# Editing a minibinder against a bacterial HEPN domain-containing protein

The target is a bacterial HEPN domain-containing protein.

Target sequence: MRDETVEWITQAEYDIDTAQAMFDAGRYIYSVFMSHLAIEKSLKAMVVEYLGEAPPKTHNLIYLLKLCKVELSDSQVRFIAQLNTAAVAIRYPDELKILIEQYPSSIAEKYLENAREVVKCLKQKAN

Starting binder: GESSSLLSERTIETFIEFLEWMLEIFEDYANNPELSEEARKLAKKVKDELKKLIKDIKSSSSDDFKKYLKIFKSKYLNKLDKALLEFASASQ

Here is the predicted structure of the unmutated complex.
Amino acid sequence: MRDETVEWITQAEYDIDTAQAMFDAGRYIYSVFMSHLAIEKSLKAMVVEYLGEAPPKTHNLIYLLKLCKVELSDSQVRFIAQLNTAAVAIRYPDELKILIEQYPSSIAEKYLENAREVVKCLKQKAN
Amino acid sequence: GESSSLLSERTIETFIEFLEWMLEIFEDYANNPELSEEARKLAKKVKDELKKLIKDIKSSSSDDFKKYLKIFKSKYLNKLDKALLEFASASQ
Repeated sequence: MRDETVEWITQAEYDIDTAQAMFDAGRYIYSVFMSHLAIEKSLKAMVVEYLGEAPPKTHNLIYLLKLCKVELSDSQVRFIAQLNTAAVAIRYPDELKILIEQYPSSIAEKYLENAREVVKCLKQKAN
Repeated sequence: GESSSLLSERTIETFIEFLEWMLEIFEDYANNPELSEEARKLAKKVKDELKKLIKDIKSSSSDDFKKYLKIFKSKYLNKLDKALLEFASASQ
């Protein structure tokens, strides 16, 4: 594993801890965004490790997933797509209001659990 | 493991990155010609609150992100939520 790859993965693990802290505080939309950051950084770690290239500066998880060409389960790919869609939706004010007022804790919890598993999976594949 | 102090510092940095991402979003809102002038002004207000929040966090001492987040909720996050809701409601 490259030193830069280790740094990206370590930062992704910190993002999971932050997402957990936000979830525990009842801040579910913030937990979802930090779950997104964790996935983003773990995919950037794969770009560094597998391609030997600096990862692009983007929040687009589907773009990063296609770029690094790592194999994940169908359910994990669907989760990443769902998470990516949520991040796009927040850029529209009417969606933002809904997300702030009514974000279900069950969805945030599932996203946090899935993000933790994806980070573990990608860390293992980088070895 | 890393020491809990190092983990707390890295977790705070992660939270700052999230706030910087929110800054990007509210910069886009402030410059969106499809929004009303009032909505763009409120988006700028949220952006300014985010900048102040980031500055306050960077000047704060913290041993543990969970403890810092608890204090932070009572002082800052409720205020940020209110600003976000005011913007979202005004731009409907």

All structures and binding effects described here are computer predictions, not laboratory measurements.

## E2S, Y29R, S89P

How do these binder edits compare with the start, the first incumbent?

The design ranks worse and, like any that fails to beat the incumbent, is discarded. Binder Y29 packs against target R91 and P93 and hydrogen-bonds to the backbone of I90 and Y92; arginine keeps only the P93 packing and bonds to R91's backbone instead. Proline may also disturb helix 3, while position 2 makes no lasting contact.

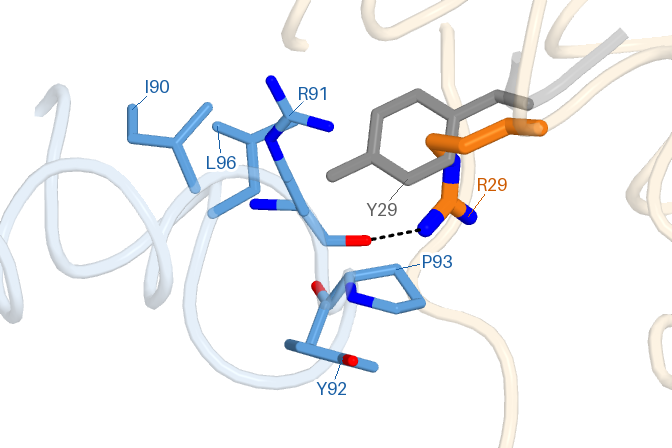
Y29R near target I90 to P93, with the old side chain gray, the new one orange and target residues blue. Only one of the repeated predictions is pictured each time, with dashes for its possible hydrogen bonds; some don't hold up in repeat predictions, and the text doesn't count them.

## L7S, T14S, E17S, N78D

What do three serines in helix 1 and an acid in helix 3 do?

They are superior by the score, and all enter the incumbent. Binder D78 turns a hydrogen bond with target R27 into a salt bridge. S17 trades its salt bridge to target K41 for a hydrogen bond but removes a negative charge near target D15. These gains may outweigh lighter packing at binder positions 7 and 14.

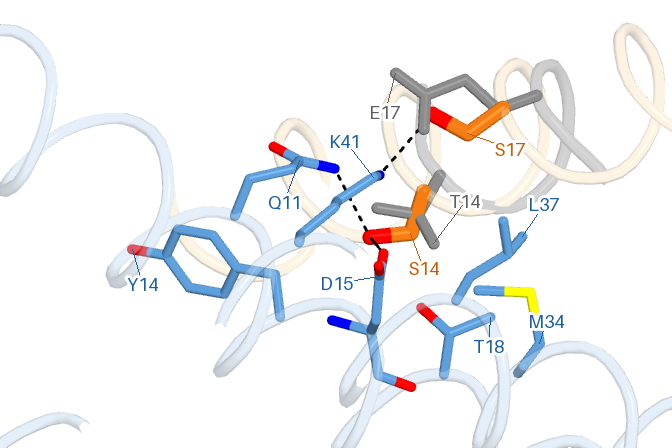
T14S and E17S near target D15, T18 and K41.

## E24L

Can leucine replace this helix 1 glutamate?

The edit is predicted to be damaging. Binder E24 hydrogen-bonds to target H59, whereas leucine cannot and finds no steady contact, suggesting a polar site.

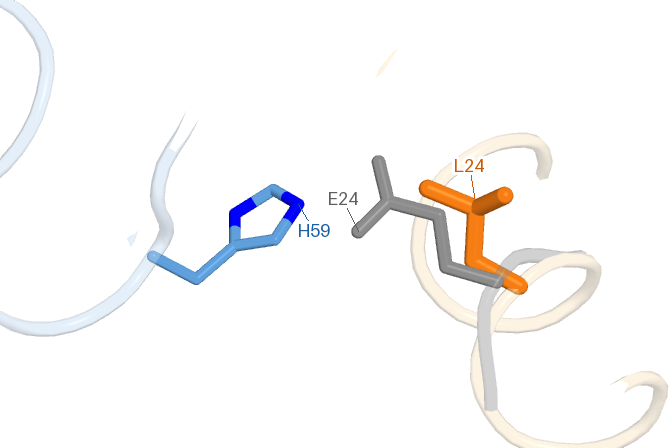
E24L beside target H59.

## E13D, F18K, A88M, S91Q

What follows from editing helices 1 and 3 together?

The design ranks far worse, with no reliable binding arrangement predicted. Binder F18 lies against target Y30, F33 and M34, where lysine's charge would probably be costly, though the other edits may contribute.

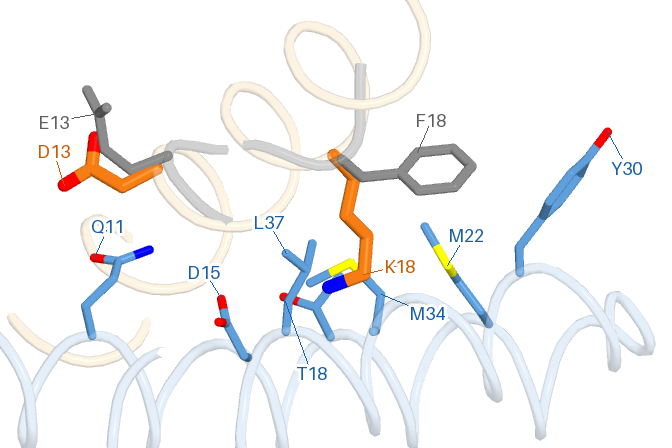
F18K and E13D laid onto the earlier pose, near target Q11, Y30 and M34.

## S14Y, W21Q, L77M, Q92Y

How does the binder fare with two new tyrosines and two other replacements?

It is far inferior by the score and cannot be placed with confidence. Glutamine removes binder W21's broad ring from target F33, H36, L37, H59 and A87, and tyrosine may crowd target D15 and T18. Neither effect is isolated.

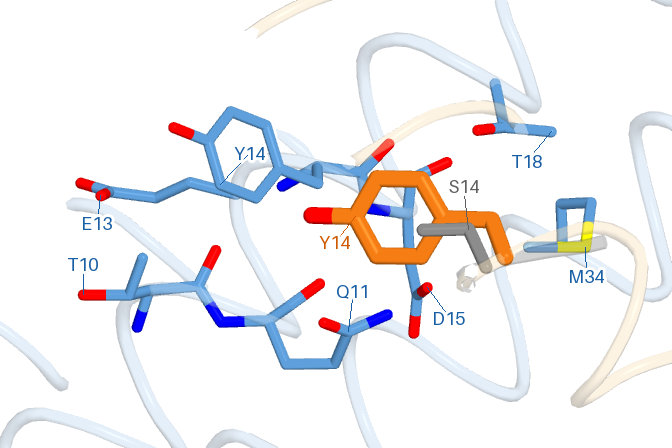
S14Y laid onto the earlier pose, near target D15 and T18.

## A88V

What does a larger side chain do here in helix 3?

It ranks worse. Valine keeps alanine's contact with target L96 and adds K97, but binder L85 loses K97. The contacts explain little; valine's weaker helix preference might matter.

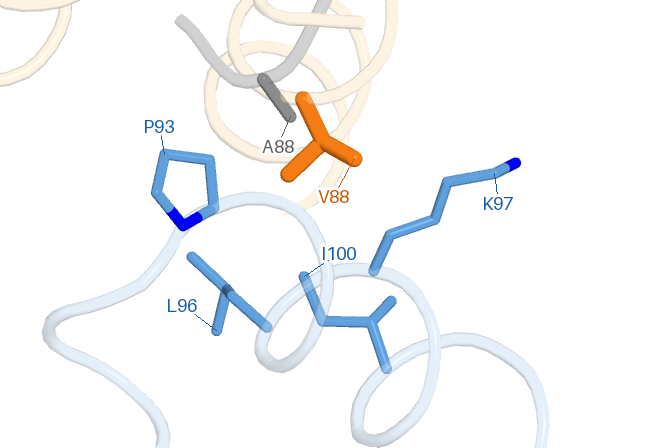
A88V near target L96 and K97.

## K73M

What happens when this helix 3 lysine loses its charge?

The edit is predicted to be advantageous and joins the incumbent. Binder K73 sits near the like-charged target R27. Methionine removes that likely repulsion and settles against nonpolar target A21 and M22.

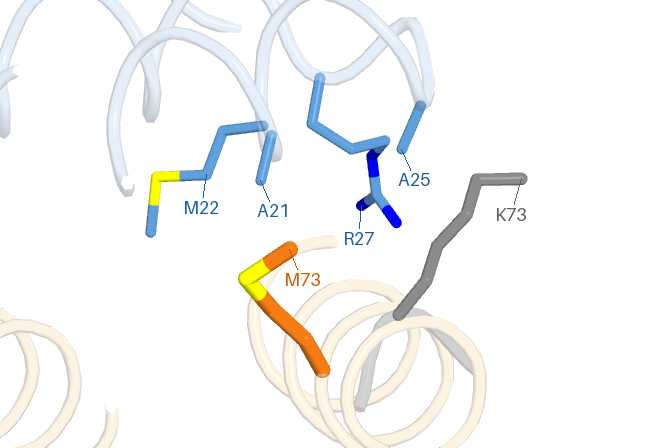
K73M near target A21, M22 and R27.

## I25Y, L80G, F87H

Can three nonpolar binder positions take different side chains?

This combination ranks far worse and yields no dependable pose. The original residues touch target I90, Y30 and L96, respectively. Disrupted hydrophobic packing and a helix-loosening glycine are plausible causes.

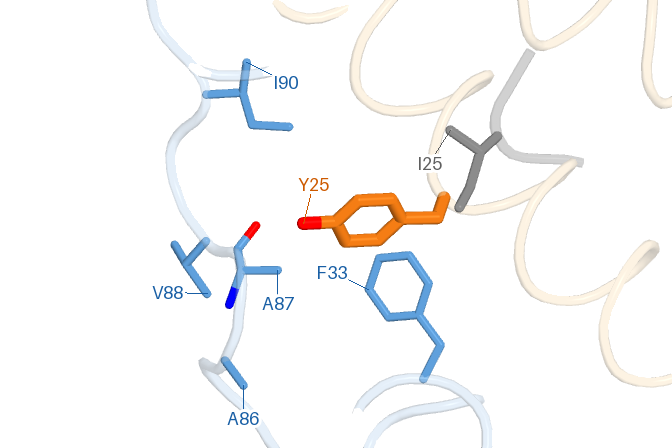
I25Y near target F33 and I90.

## L84Q

Does glutamine suit this helix 3 position?

It is predicted to be very damaging. Binder L84 packs against target Y30, L96 and I100. Glutamine hydrogen-bonds to Y30 but keeps only the L96 packing, and binder F18 loses target F33. A hydrogen bond apparently cannot replace leucine's nonpolar fit.

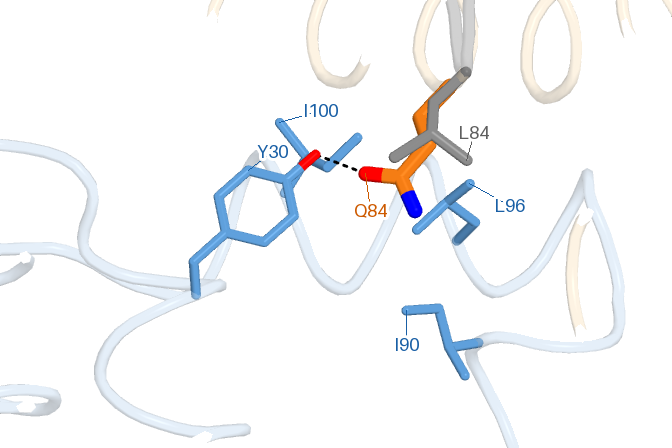
L84Q near target Y30, L96 and I100.

## T11K, E24S, L80R

What do two added positive charges and a serine bring?

The design is far inferior by the score. Its pose shifts, and although binder K11 reaches target Y14, S24 only grazes target H59 and R80 loses leucine's contact with target Y30. Binder D81 also loses its bonds to target R27 and Y30.

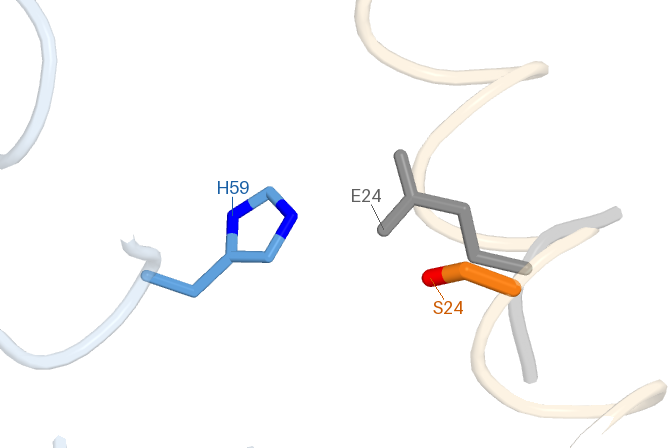
E24S beside target H59.

## S17W, E24L, D81E

How does the interface respond to tryptophan, leucine and a longer acid?

The result ranks far worse. Binder W17 packs against target W8 and K41, but the hydrogen bonds to target K41 and H59 disappear. Binder E81 still pairs with target R27, while its neighbours L80 and L84 lose target Y30. E24L, damaging alone in the predictions, probably contributes.

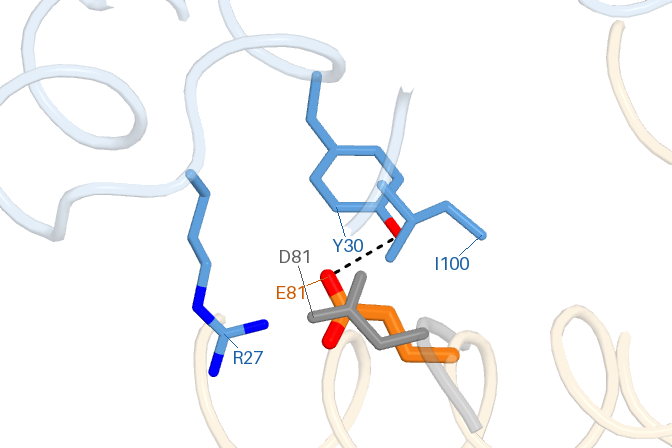
D81E near target R27, Y30 and I100.

## S14R, L84M, F87N

Can the binder take these edits across helices 1 and 3?

They are predicted to be severely damaging, leaving no credible pose. Arginine may not fit where binder S14 hydrogen-bonds to target Q11 and D15. The other edits alter packing against target L96, so the cause stays uncertain.

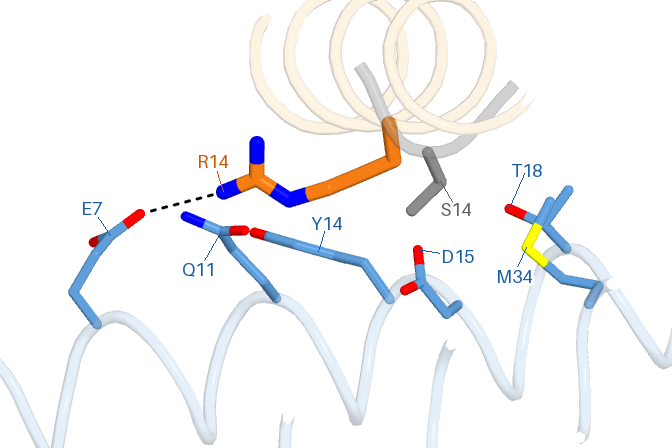
S14R near target Q11, D15 and T18.

## R10Y, F18L, S74L

What comes of adding a ring, removing another and replacing a serine?

The design ranks better, and the incumbent takes all three edits. Binder Y10 exchanges a salt bridge with target E7 for a hydrogen bond and spreads its packing from target Y14 to E7, T10 and Q11. Binder L74 reaches target A25, while L18 retains phenylalanine's partners. Broader packing may explain the joint gain.

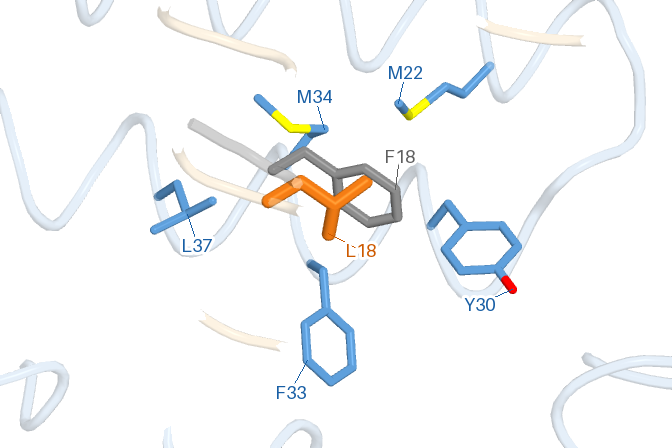
F18L near target M22, Y30, F33 and M34.

## E13K, W21F, S59A, M73S

How does a charge reversal fare alongside three smaller side chains?

The combination is inferior by the score. Binder K13 gains a salt bridge with target E7, but F21 loses tryptophan's contacts with target H36 and A87, and S73 loses target T18 and M22. Lost packing is the likelier cause; binder position 59 has no steady contact.

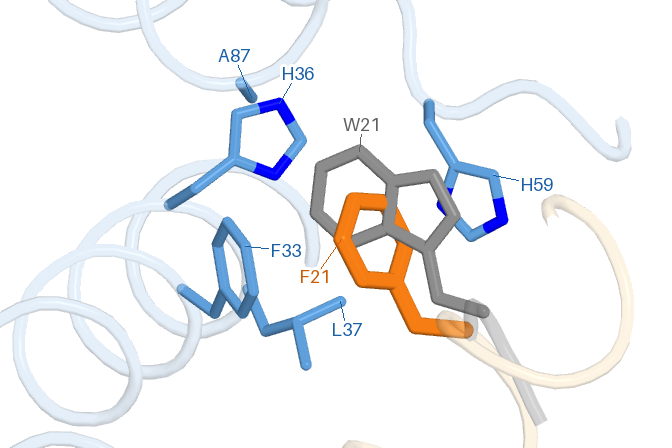
W21F near target F33, H36, L37, H59 and A87.

## Q92V

What does valine do at the binder's C-terminus?

It ranks worse. Glutamine brushes target P93 and D94, valine only D94. Distant binder Y10 loses its hydrogen bond to target E7 and some packing, which the local contacts do not explain.

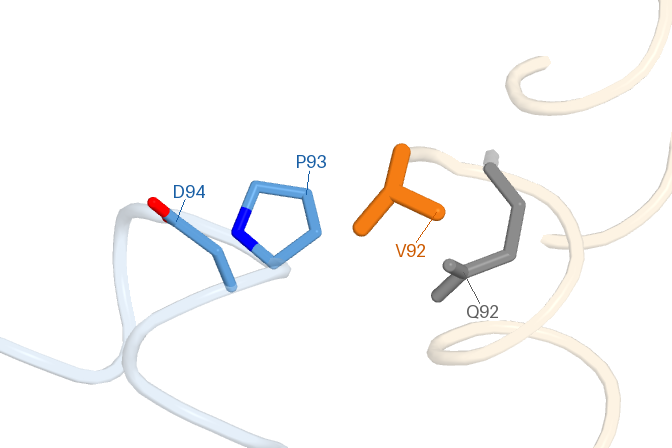
Q92V near target P93 and D94.

## M73K, L77Q, L85M, S91M

What follows from four edits along helix 3?

The design is far inferior by the score. Binder K73 gives up target T18 and M22, Q77 leaves target M22 and Y30 to pack against R27, and M85 loses target E101. Restoring lysine reverses an earlier gain and probably accounts for part of the drop.

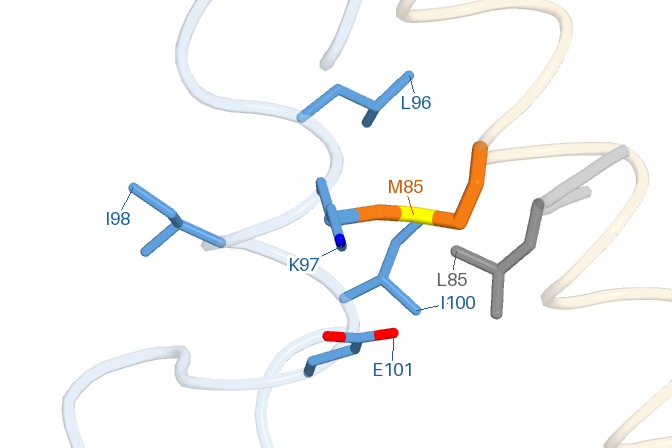
L85M near target K97, I100 and E101.

## E13K, Y29F, A88V

How do two earlier edits behave when binder Y29 loses its hydroxyl?

Together they are predicted to be tolerated, ranking about level, and the incumbent stays. Binder F29 loses the hydrogen bonds to the target backbone but packs along R91, Y92 and P93. Binder K13 pairs with target E7, and V88 reaches target K97. Gains and losses may cancel.

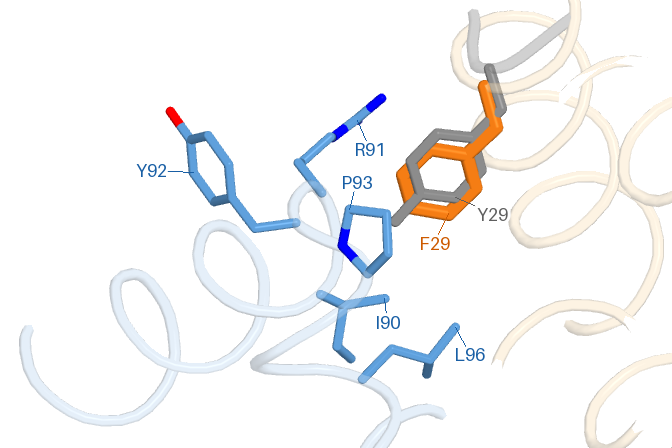
Y29F near target I90 to P93.

## L18M

Can methionine stand in for this helix 1 leucine?

The score is essentially unchanged, so the incumbent keeps leucine. Both side chains contact target M22, Y30, F33 and M34, suggesting that this patch accepts several nonpolar shapes.

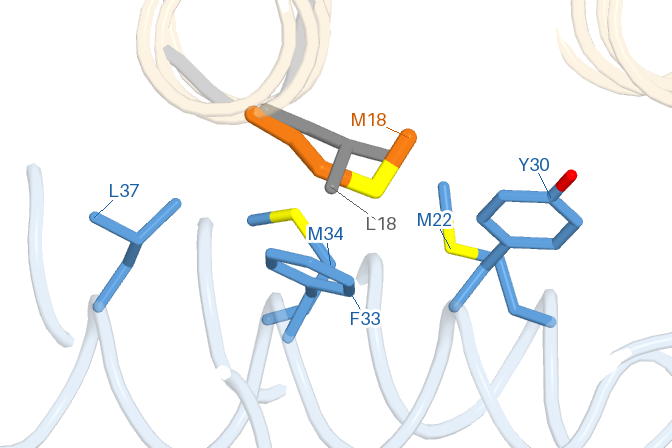
L18M near target M22, Y30, F33 and M34.

## Y10I, E13A, L84K, L85Q

What happens when helix 1 becomes less polar and helix 3 more so?

The design ranks far worse. Binder I10 touches target T18 and A21 instead of tyrosine's partners, and A13 makes no steady contact. Binder K84 hydrogen-bonds to target Y30, as glutamine did, while Q85 loses target K97 and E101 and only skims I100. Either end could be responsible.

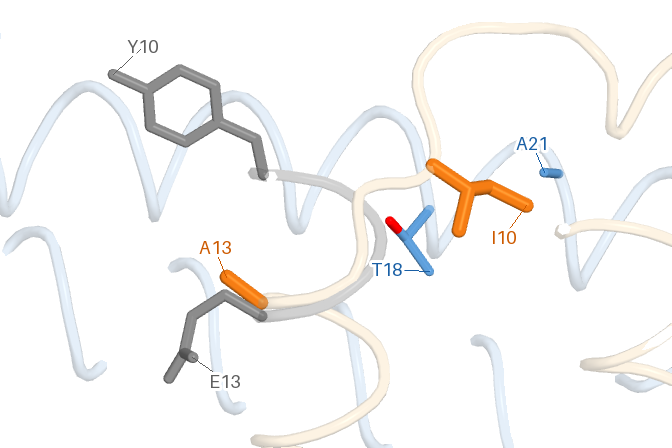
Y10I and E13A near target T18 and A21, with the old binder laid onto the new pose.

## The resulting binder

The best design carries L7S, R10Y, T14S, E17S, F18L, K73M, S74L and N78D. It ranks far better than the start, with a confidently predicted interface.

Final binder: GESSSLSSEYTIESFISLLEWMLEIFEDYANNPELSEEARKLAKKVKDELKKLIKDIKSSSSDDFKKYLKIFMLKYLDKLDKALLEFASASQ

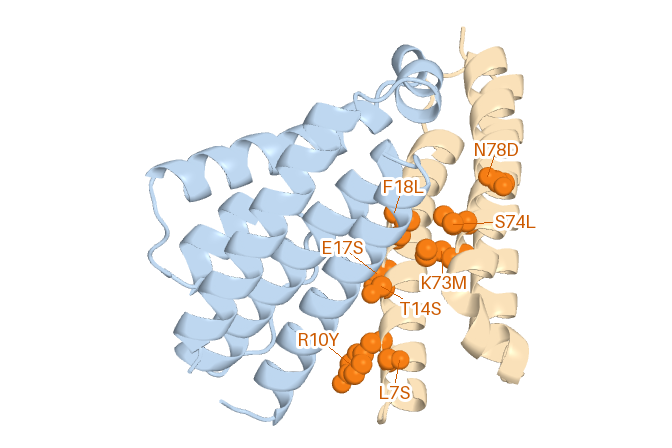
The final complex, with the target pale blue, the binder pale orange and side chains that differ from the start as orange spheres.

## What this target wants

The predictions favor nonpolar packing edged by matched polar groups. Single edits most clearly support binder M73 against target M22, L84 against target I100, and E24 bonded to target H59. Binder position 18 accepts leucine or methionine against target M22, Y30, F33 and M34.

Combined edits suggest, less firmly, keeping large rings at binder positions 10, 21 and 29, facing target Y14, L37 and P93, respectively. They also favor serines at 14 and 17 near target D15 and K41, aspartates at 78 and 81 beside target R27, and leucines at 74, 77, 80 and 85.

The predictions argue against positive charge near target R27, polar replacements in the hydrophobic patches, bulk at binder position 14, and valine alone at 88 or 92.